# Single edits to a nanobody against a clostridial winged helix-turn-helix regulator

The target is a winged helix-turn-helix transcriptional regulator from an unclassified Clostridium, possibly one domain of it: MEYGSMFNKNDYVILEMLIAEECNSPYKSLTKQFIIKQSGFSHVKVQQVLKSFLLVGFVKEGTKDGNNKTYYYTDKGKEHYMQVFEYSNEDIEILVENNKENENNN

The starting binder is a nanobody of 116 residues: QVQLQESGGGLVQAGGSLRLSCVASGRTDILDLYVWFRQAPGKERKFVAAIYNSDTLYAESVKGRFTISRDNAKNTVHLQMNSLKPEDTAVYYCHSDDNTGTEDYWGKGTQVTVSS

A model of the two together, with the target as the first chain:
Amino acid sequence: MEYGSMFNKNDYVILEMLIAEECNSPYKSLTKQFIIKQSGFSHVKVQQVLKSFLLVGFVKEGTKDGNNKTYYYTDKGKEHYMQVFEYSNEDIEILVENNKENENNN
Amino acid sequence: QVQLQESGGGLVQAGGSLRLSCVASGRTDILDLYVWFRQAPGKERKFVAAIYNSDTLYAESVKGRFTISRDNAKNTVHLQMNSLKPEDTAVYYCHSDDNTGTEDYWGKGTQVTVSS
Repeated sequence: MEYGSMFNKNDYVILEMLIAEECNSPYKSLTKQFIIKQSGFSHVKVQQVLKSFLLVGFVKEGTKDGNNKTYYYTDKGKEHYMQVFEYSNEDIEILVENNKENENNN
Repeated sequence: QVQLQESGGGLVQAGGSLRLSCVASGRTDILDLYVWFRQAPGKERKFVAAIYNSDTLYAESVKGRFTISRDNAKNTVHLQMNSLKPEDTAVYYCHSDDNTGTEDYWGKGTQVTVSS
């Protein structure tokens, strides 16, 4: 694959979160702080993963939330995620729907 | 509309150096990410290095030997390749996205051949 073993399963949790939250445009994006809170990963881990994803084009910076940078996934990032996990578009729809149910219950 | 053009490839002996350039033209104000990929004959295209603003990322196989840099005044990205090995032989492609990630730009590639 083009990226070999550059990313591990934990890195993909961050990309999965963006996909599940439907953060796919500059105006539909998440702050780093939200990603840290939702993932439970350290600040350093989240910062390193987001930087790497920016550098391979899987995410882009969105509209700032105050002084806070935000991030959203690109089509390239979604396609890569789907290839890695062998997910179809239906699997992505299920991921999104399950995420909405969890947010409503929490 | 954006065009990317690579140059600087050639034939070089192992241990030697080459400097690749990627010149961007057209609406270059929307470009924020530049990536070098390479593809050896019969193999999948592989990530080599990327630059986004001042941040860089390298494939493990090239760390310490290759340096990516950007000259914004000339809309040019360079790949300085030192300590070249025969396994670095490939066509090297320049790639960029626009700042929203919706448009995808590729150069035609430049051949690098490293002889033993």

Each chain is numbered sequentially, without an antibody scheme. All structures and effects described here come from computation, with no experimental measurement.

The site centres on target helix residues K51 to V56, covered mainly by the binder's CDR2 together with L33 and F47. The binder's framework meets target E2 and Y3, while acidic residues in CDR1 and CDR3 pair with target K60 and K76. Each candidate makes one edit to the working design, the best so far.

## 1. L57R

L57R, in CDR2, is expected to reduce affinity sharply. The leucine rests against target M6, S52 and L55, whereas the arginine candidate has no reliable pose. A long, charged side chain probably suits this largely nonpolar patch poorly.

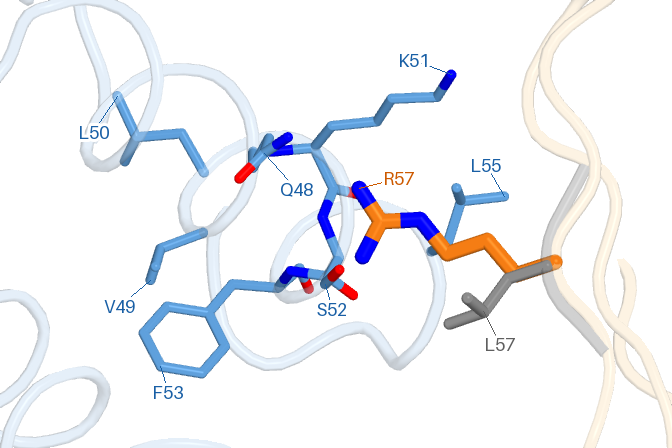
L57R overlaid on the earlier pose near target K51, S52 and L55, with the old side chain gray, the new one orange and target residues blue. Here and below, any dashes link polar atoms that lie close in one sampled model; a bond that most other predictions lack is treated as absent in the text.

## 2. D32Y

In CDR1, D32Y is also expected to reduce affinity greatly. The aspartate forms a salt bridge with target K60, and with tyrosine the complex cannot be modelled confidently. Exchanging the lysine's charged partner for a bulky neutral ring is a plausible cause.

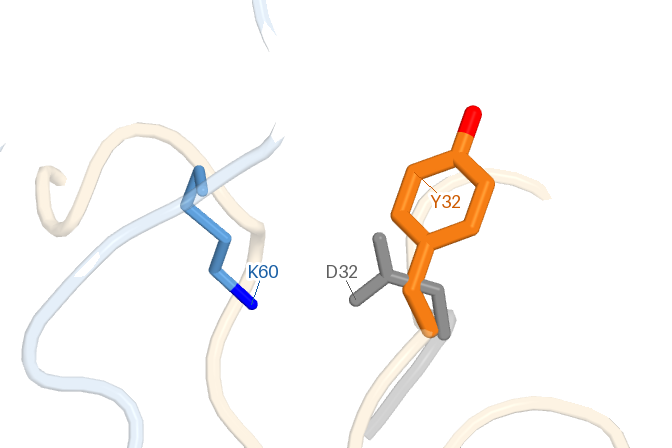
D32Y placed on the earlier pose beside target K60.

## 3. L57I

A large reduction in affinity is expected from L57I. Isoleucine is as large and nonpolar as the leucine lying on target M6, S52 and L55, yet no dependable pose emerges. Its branch sits closer to the backbone, which suggests that shape matters here.

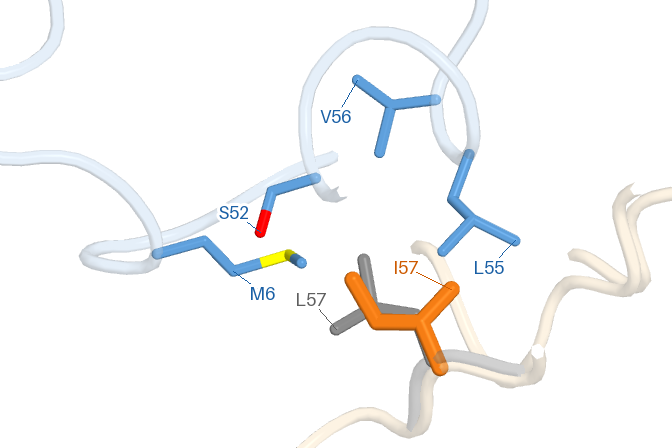
L57I on the earlier pose, with target M6, S52, L55 and V56.

## 4. N99D

N99D, in CDR3, is expected to reduce affinity severely. The asparagine only grazes target K60 and Y72, so its contacts do not explain why the pose becomes uncertain. A third consecutive aspartate, after binder D97 and D98, may unsettle the loop.

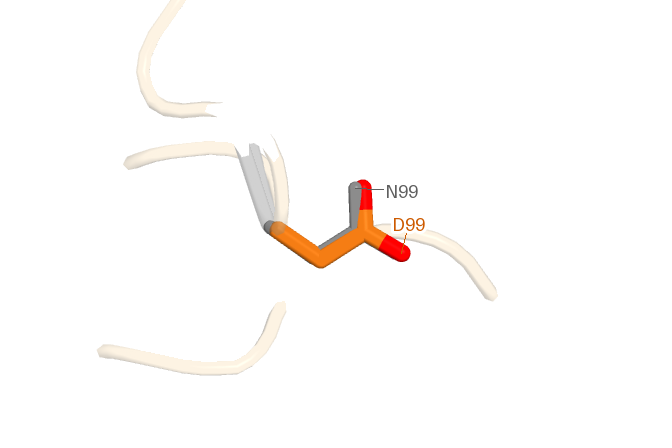
N99D on the earlier pose, with no target residue close enough to draw.

## 5. L33M

The CDR1 edit L33M is expected to reduce affinity by a wide margin. Leucine leans on target L55, while methionine leaves the binder without a convincing placement. The longer, more flexible chain may fit poorly while offering no strong hydrogen bond in return.

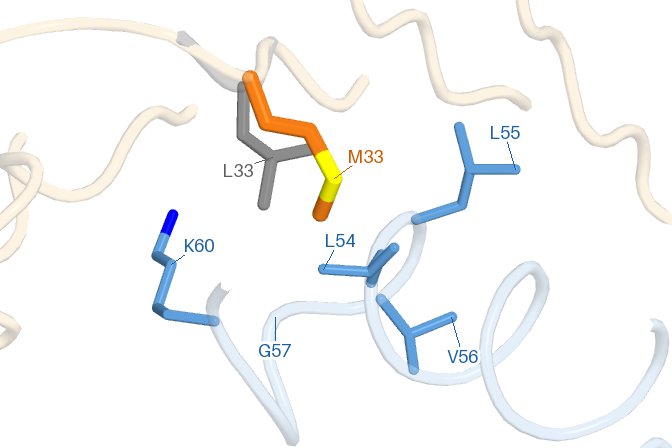
L33M on the earlier pose, facing target L54 to G57 and K60.

## 6. L33F

With L33F, affinity is expected to be much reduced. No trustworthy pose shows the ring taking over leucine's contact with target L55. Added nonpolar bulk appears unsuited to this spot.

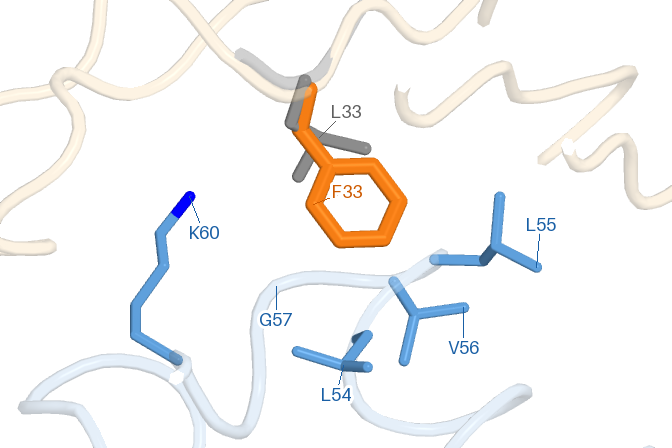
L33F on the earlier pose, alongside target L54 to G57 and K60.

## 7. Y52R

Y52R, in CDR2, is expected to reduce affinity drastically. The tyrosine lies against target L54 and L55 and hydrogen-bonds to target E61. Arginine could in principle pair with that glutamate, but no reliable complex results, perhaps because it cannot replace the ring's packing.

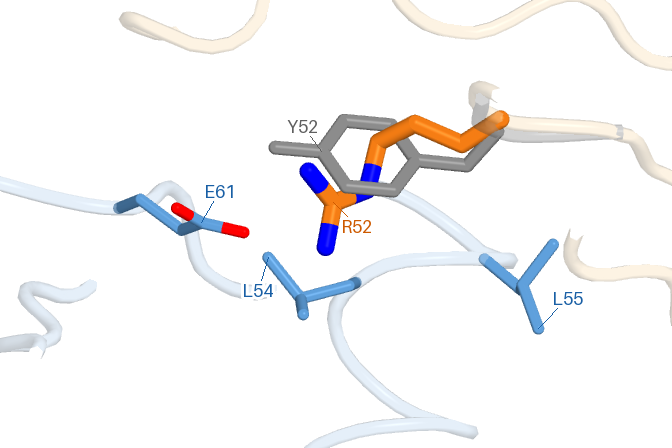
Y52R on the earlier pose, with target L54, L55 and E61.

## 8. N53R

The neighbouring edit N53R is expected to reduce affinity. Asparagine has no consistent target contact, and arginine gains a salt bridge with target E61. However, the binder loses three links: D32 to target K60, Y52 to target E61, and the backbone hydrogen bond between T100 and target Y72. The new pair seems to cost more than it contributes.

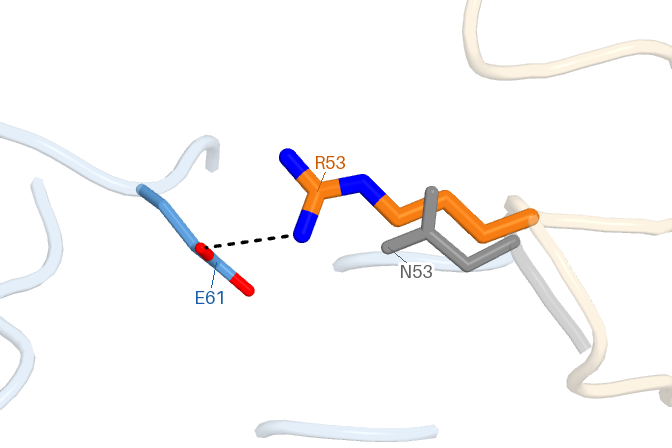
N53R and target E61.

## 9. L57V

L57V is expected to reduce affinity substantially. The pose is again uncertain without leucine against target M6, S52 and L55. Valine is shorter and, like isoleucine, branches near the backbone. All three substitutions are consistent with a patch that needs leucine's particular nonpolar shape.

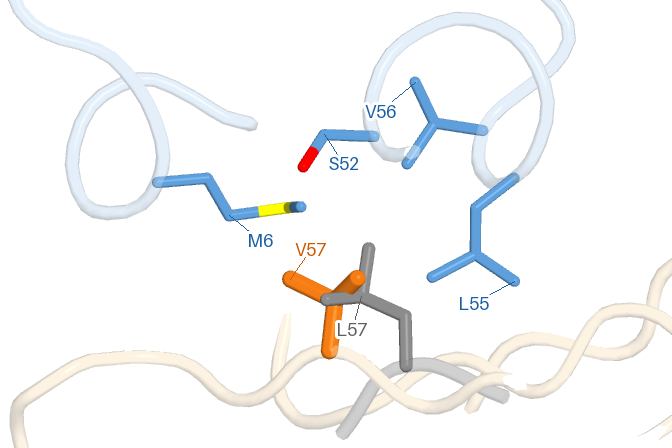
L57V near target M6, S52, L55 and V56.

## 10. N99I

N99I is expected to enhance affinity, and this candidate becomes the working design. Like asparagine, isoleucine merely brushes target K60 and Y72, so direct contacts do not account for the gain. Given the opposite result with aspartate, an uncharged, branched residue may favor a useful CDR3 conformation.

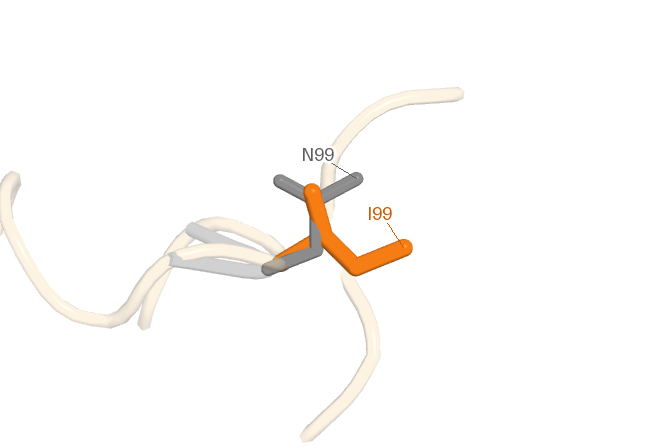
N99I, with no target residue near enough to show.

## 11. D97W

For the CDR3 edit D97W, a steep reduction in affinity is expected. In the working design, which now carries N99I, the aspartate forms salt bridges with both target K60 and K76. Tryptophan can form neither, which probably explains the lack of a credible pose.

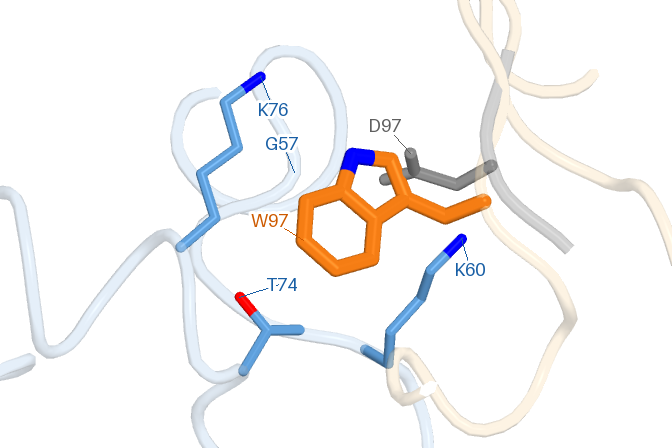
D97W among target G57, K60, T74 and K76.

## 12. L33F

Repeated alongside N99I, L33F is again expected to reduce affinity greatly. Replacing the leucine that touches target L55 once more leaves the pose unresolved, so the altered CDR3 does not appear to make the ring acceptable.

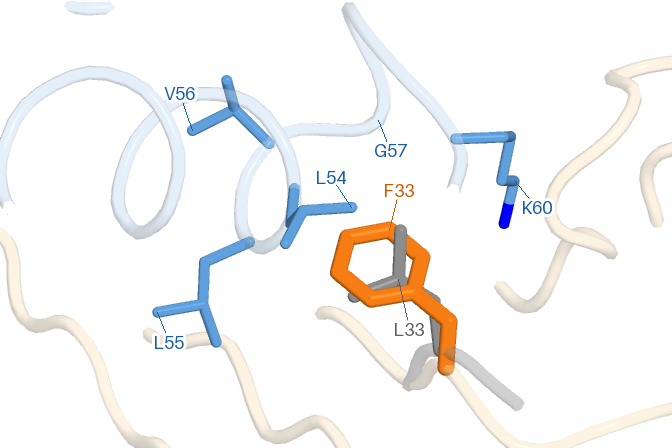
L33F superimposed on the earlier pose by target L54 to G57 and K60.

## 13. D29S

D29S, in CDR1, is expected to enhance affinity and joins N99I in the working design. Neither aspartate nor serine keeps a contact with the target. Elsewhere, binder E44 gains a hydrogen bond to the backbone of target M1. The benefit is presumably indirect, and the contacts do not show how it arises.

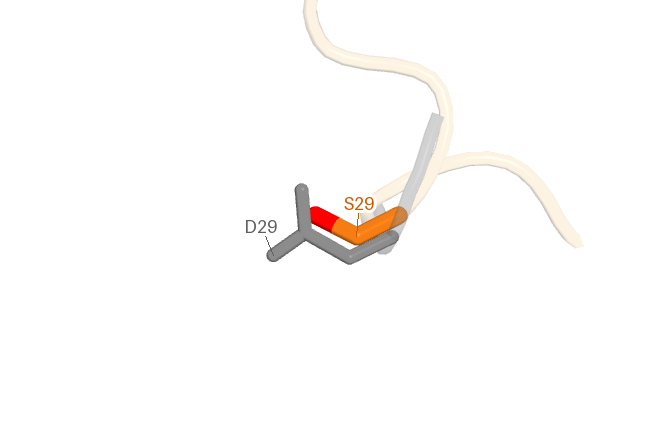
D29S, with no target residue within drawing range.

## 14. G101F

G101F, in CDR3, is expected to reduce affinity heavily. Glycine makes only glancing contact with target K60 and T74, and phenylalanine yields no secure pose. The ring may lack room, or the loop may need glycine's backbone freedom.

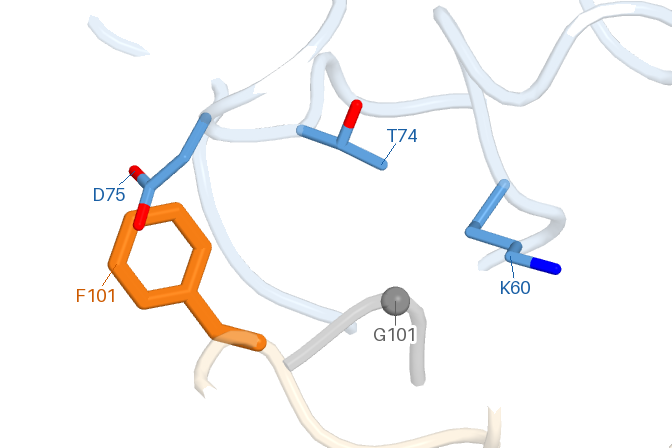
G101F on the earlier pose near target K60, T74 and D75.

## 15. V35F

A major reduction in affinity is expected for V35F, in CDR1. Valine scarcely reaches target L55, whereas phenylalanine lies against target Q47 and Q48 in a different binding pose. The ring probably cannot fit the original arrangement and displaces the binder.

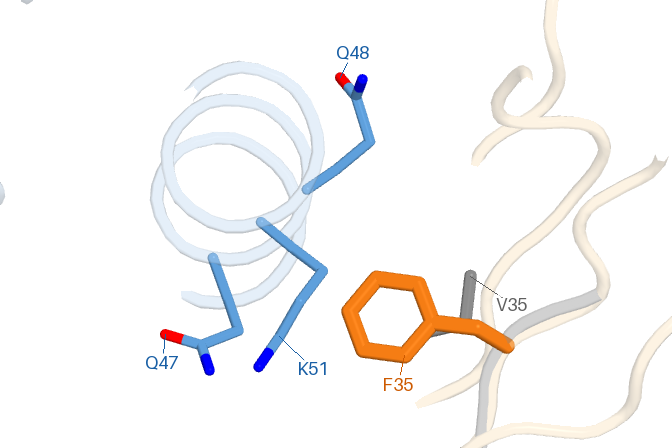
V35F with the old binder laid onto the new pose, near target Q47, Q48 and K51.

## 16. L33R

L33R is expected to leave affinity essentially unchanged, and the working design keeps leucine. Arginine retains the packing on target L55, extends it to target G57 and adds a hydrogen bond to the L55 backbone. It also brings positive charge close to target K60 and K76, and the hydrogen bonds from binder Y52 to target E61 and binder H95 to target K76 disappear. Gains and losses seem to cancel.

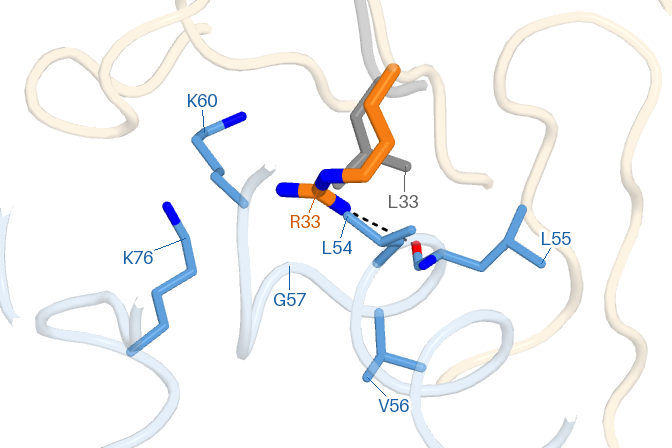
L33R with target L54 to G57, K60 and K76.

## 17. D97Y

D97Y is expected to reduce affinity very markedly. Like tryptophan, tyrosine removes the charge that pairs with target K60 and K76, and no firm pose is found. Both edits also add bulk, so charge and crowding cannot be separated as causes.

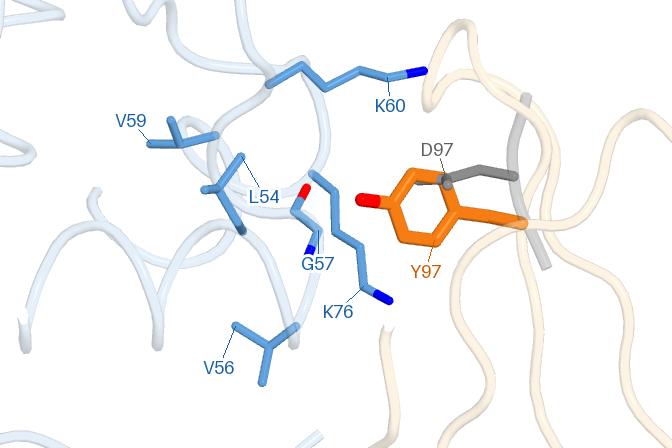
D97Y near target G57, V59, K60 and K76.

## 18. L33N

L33N is expected to enhance affinity and enters the working design. In place of leucine's packing on target L55, asparagine hydrogen-bonds to that residue's backbone and to target K60. The gain comes despite losing binder D98's backbone hydrogen bond with target K60 and binder D104's salt bridge with target K76. Of the substitutions at this position, the two that bond to the L55 backbone fare better than methionine or phenylalanine. Asparagine probably surpasses arginine because it does so without placing positive charge beside the lysines.

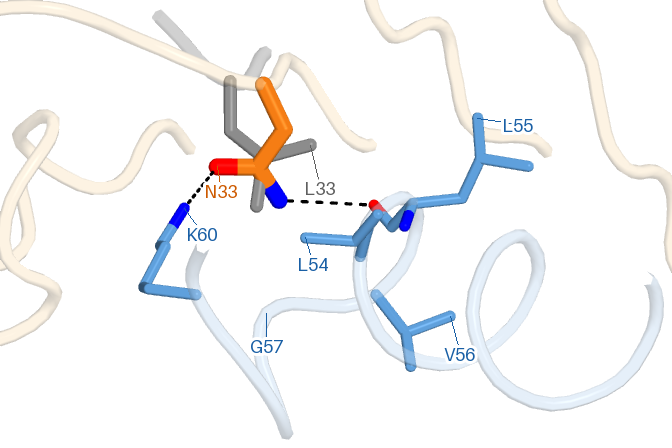
L33N facing target L54 to G57 and K60.

## The final design and what the target favors

The best design combines N99I, D29S and L33N. It has a confidently modelled interface and is expected to have much higher affinity than the starting nanobody.

Final sequence: QVQLQESGGGLVQAGGSLRLSCVASGRTSILDNYVWFRQAPGKERKFVAAIYNSDTLYAESVKGRFTISRDNAKNTVHLQMNSLKPEDTAVYYCHSDDITGTEDYWGKGTQVTVSS

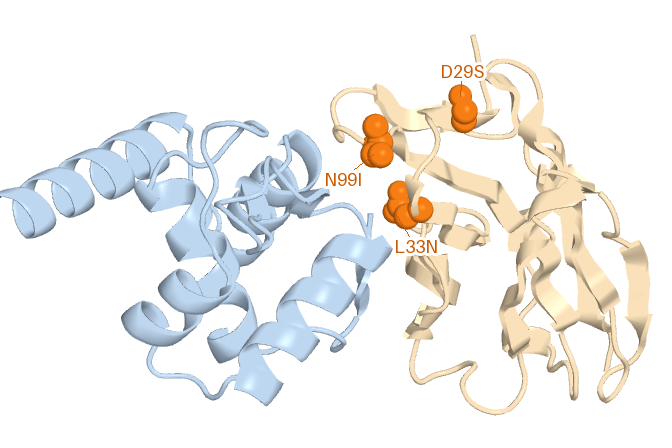
The final complex, with the target pale blue, the binder pale orange and the side chains changed by D29S, L33N and N99I as orange spheres.

The predictions favor closely fitted packing around target L55. Binder position 57 prefers leucine, and position 52 suits tyrosine, which both packs and hydrogen-bonds to target E61. Binder A50 and D55 also cover this helix, while framework F37, R45, K46, F47 and W106 engage the target's N-terminus, although none of these is tested by an edit.

Around target K60 and K76, the predictions favor aspartates at binder positions 32 and 97 and a small, neutral hydrogen-bonding residue, asparagine, at 33. Binder H95 and T100 add hydrogen bonds to target K76 and Y72. Serine at binder position 29 and isoleucine at 99 are preferred, apparently for indirect reasons.

The predictions argue against the aromatic rings tried at binder positions 32, 33, 35, 97 and 101, methionine at 33, arginine at 52, 53 or 57, isoleucine or valine at 57, and aspartate at 99. A new salt bridge offers no expected benefit here when it displaces established contacts.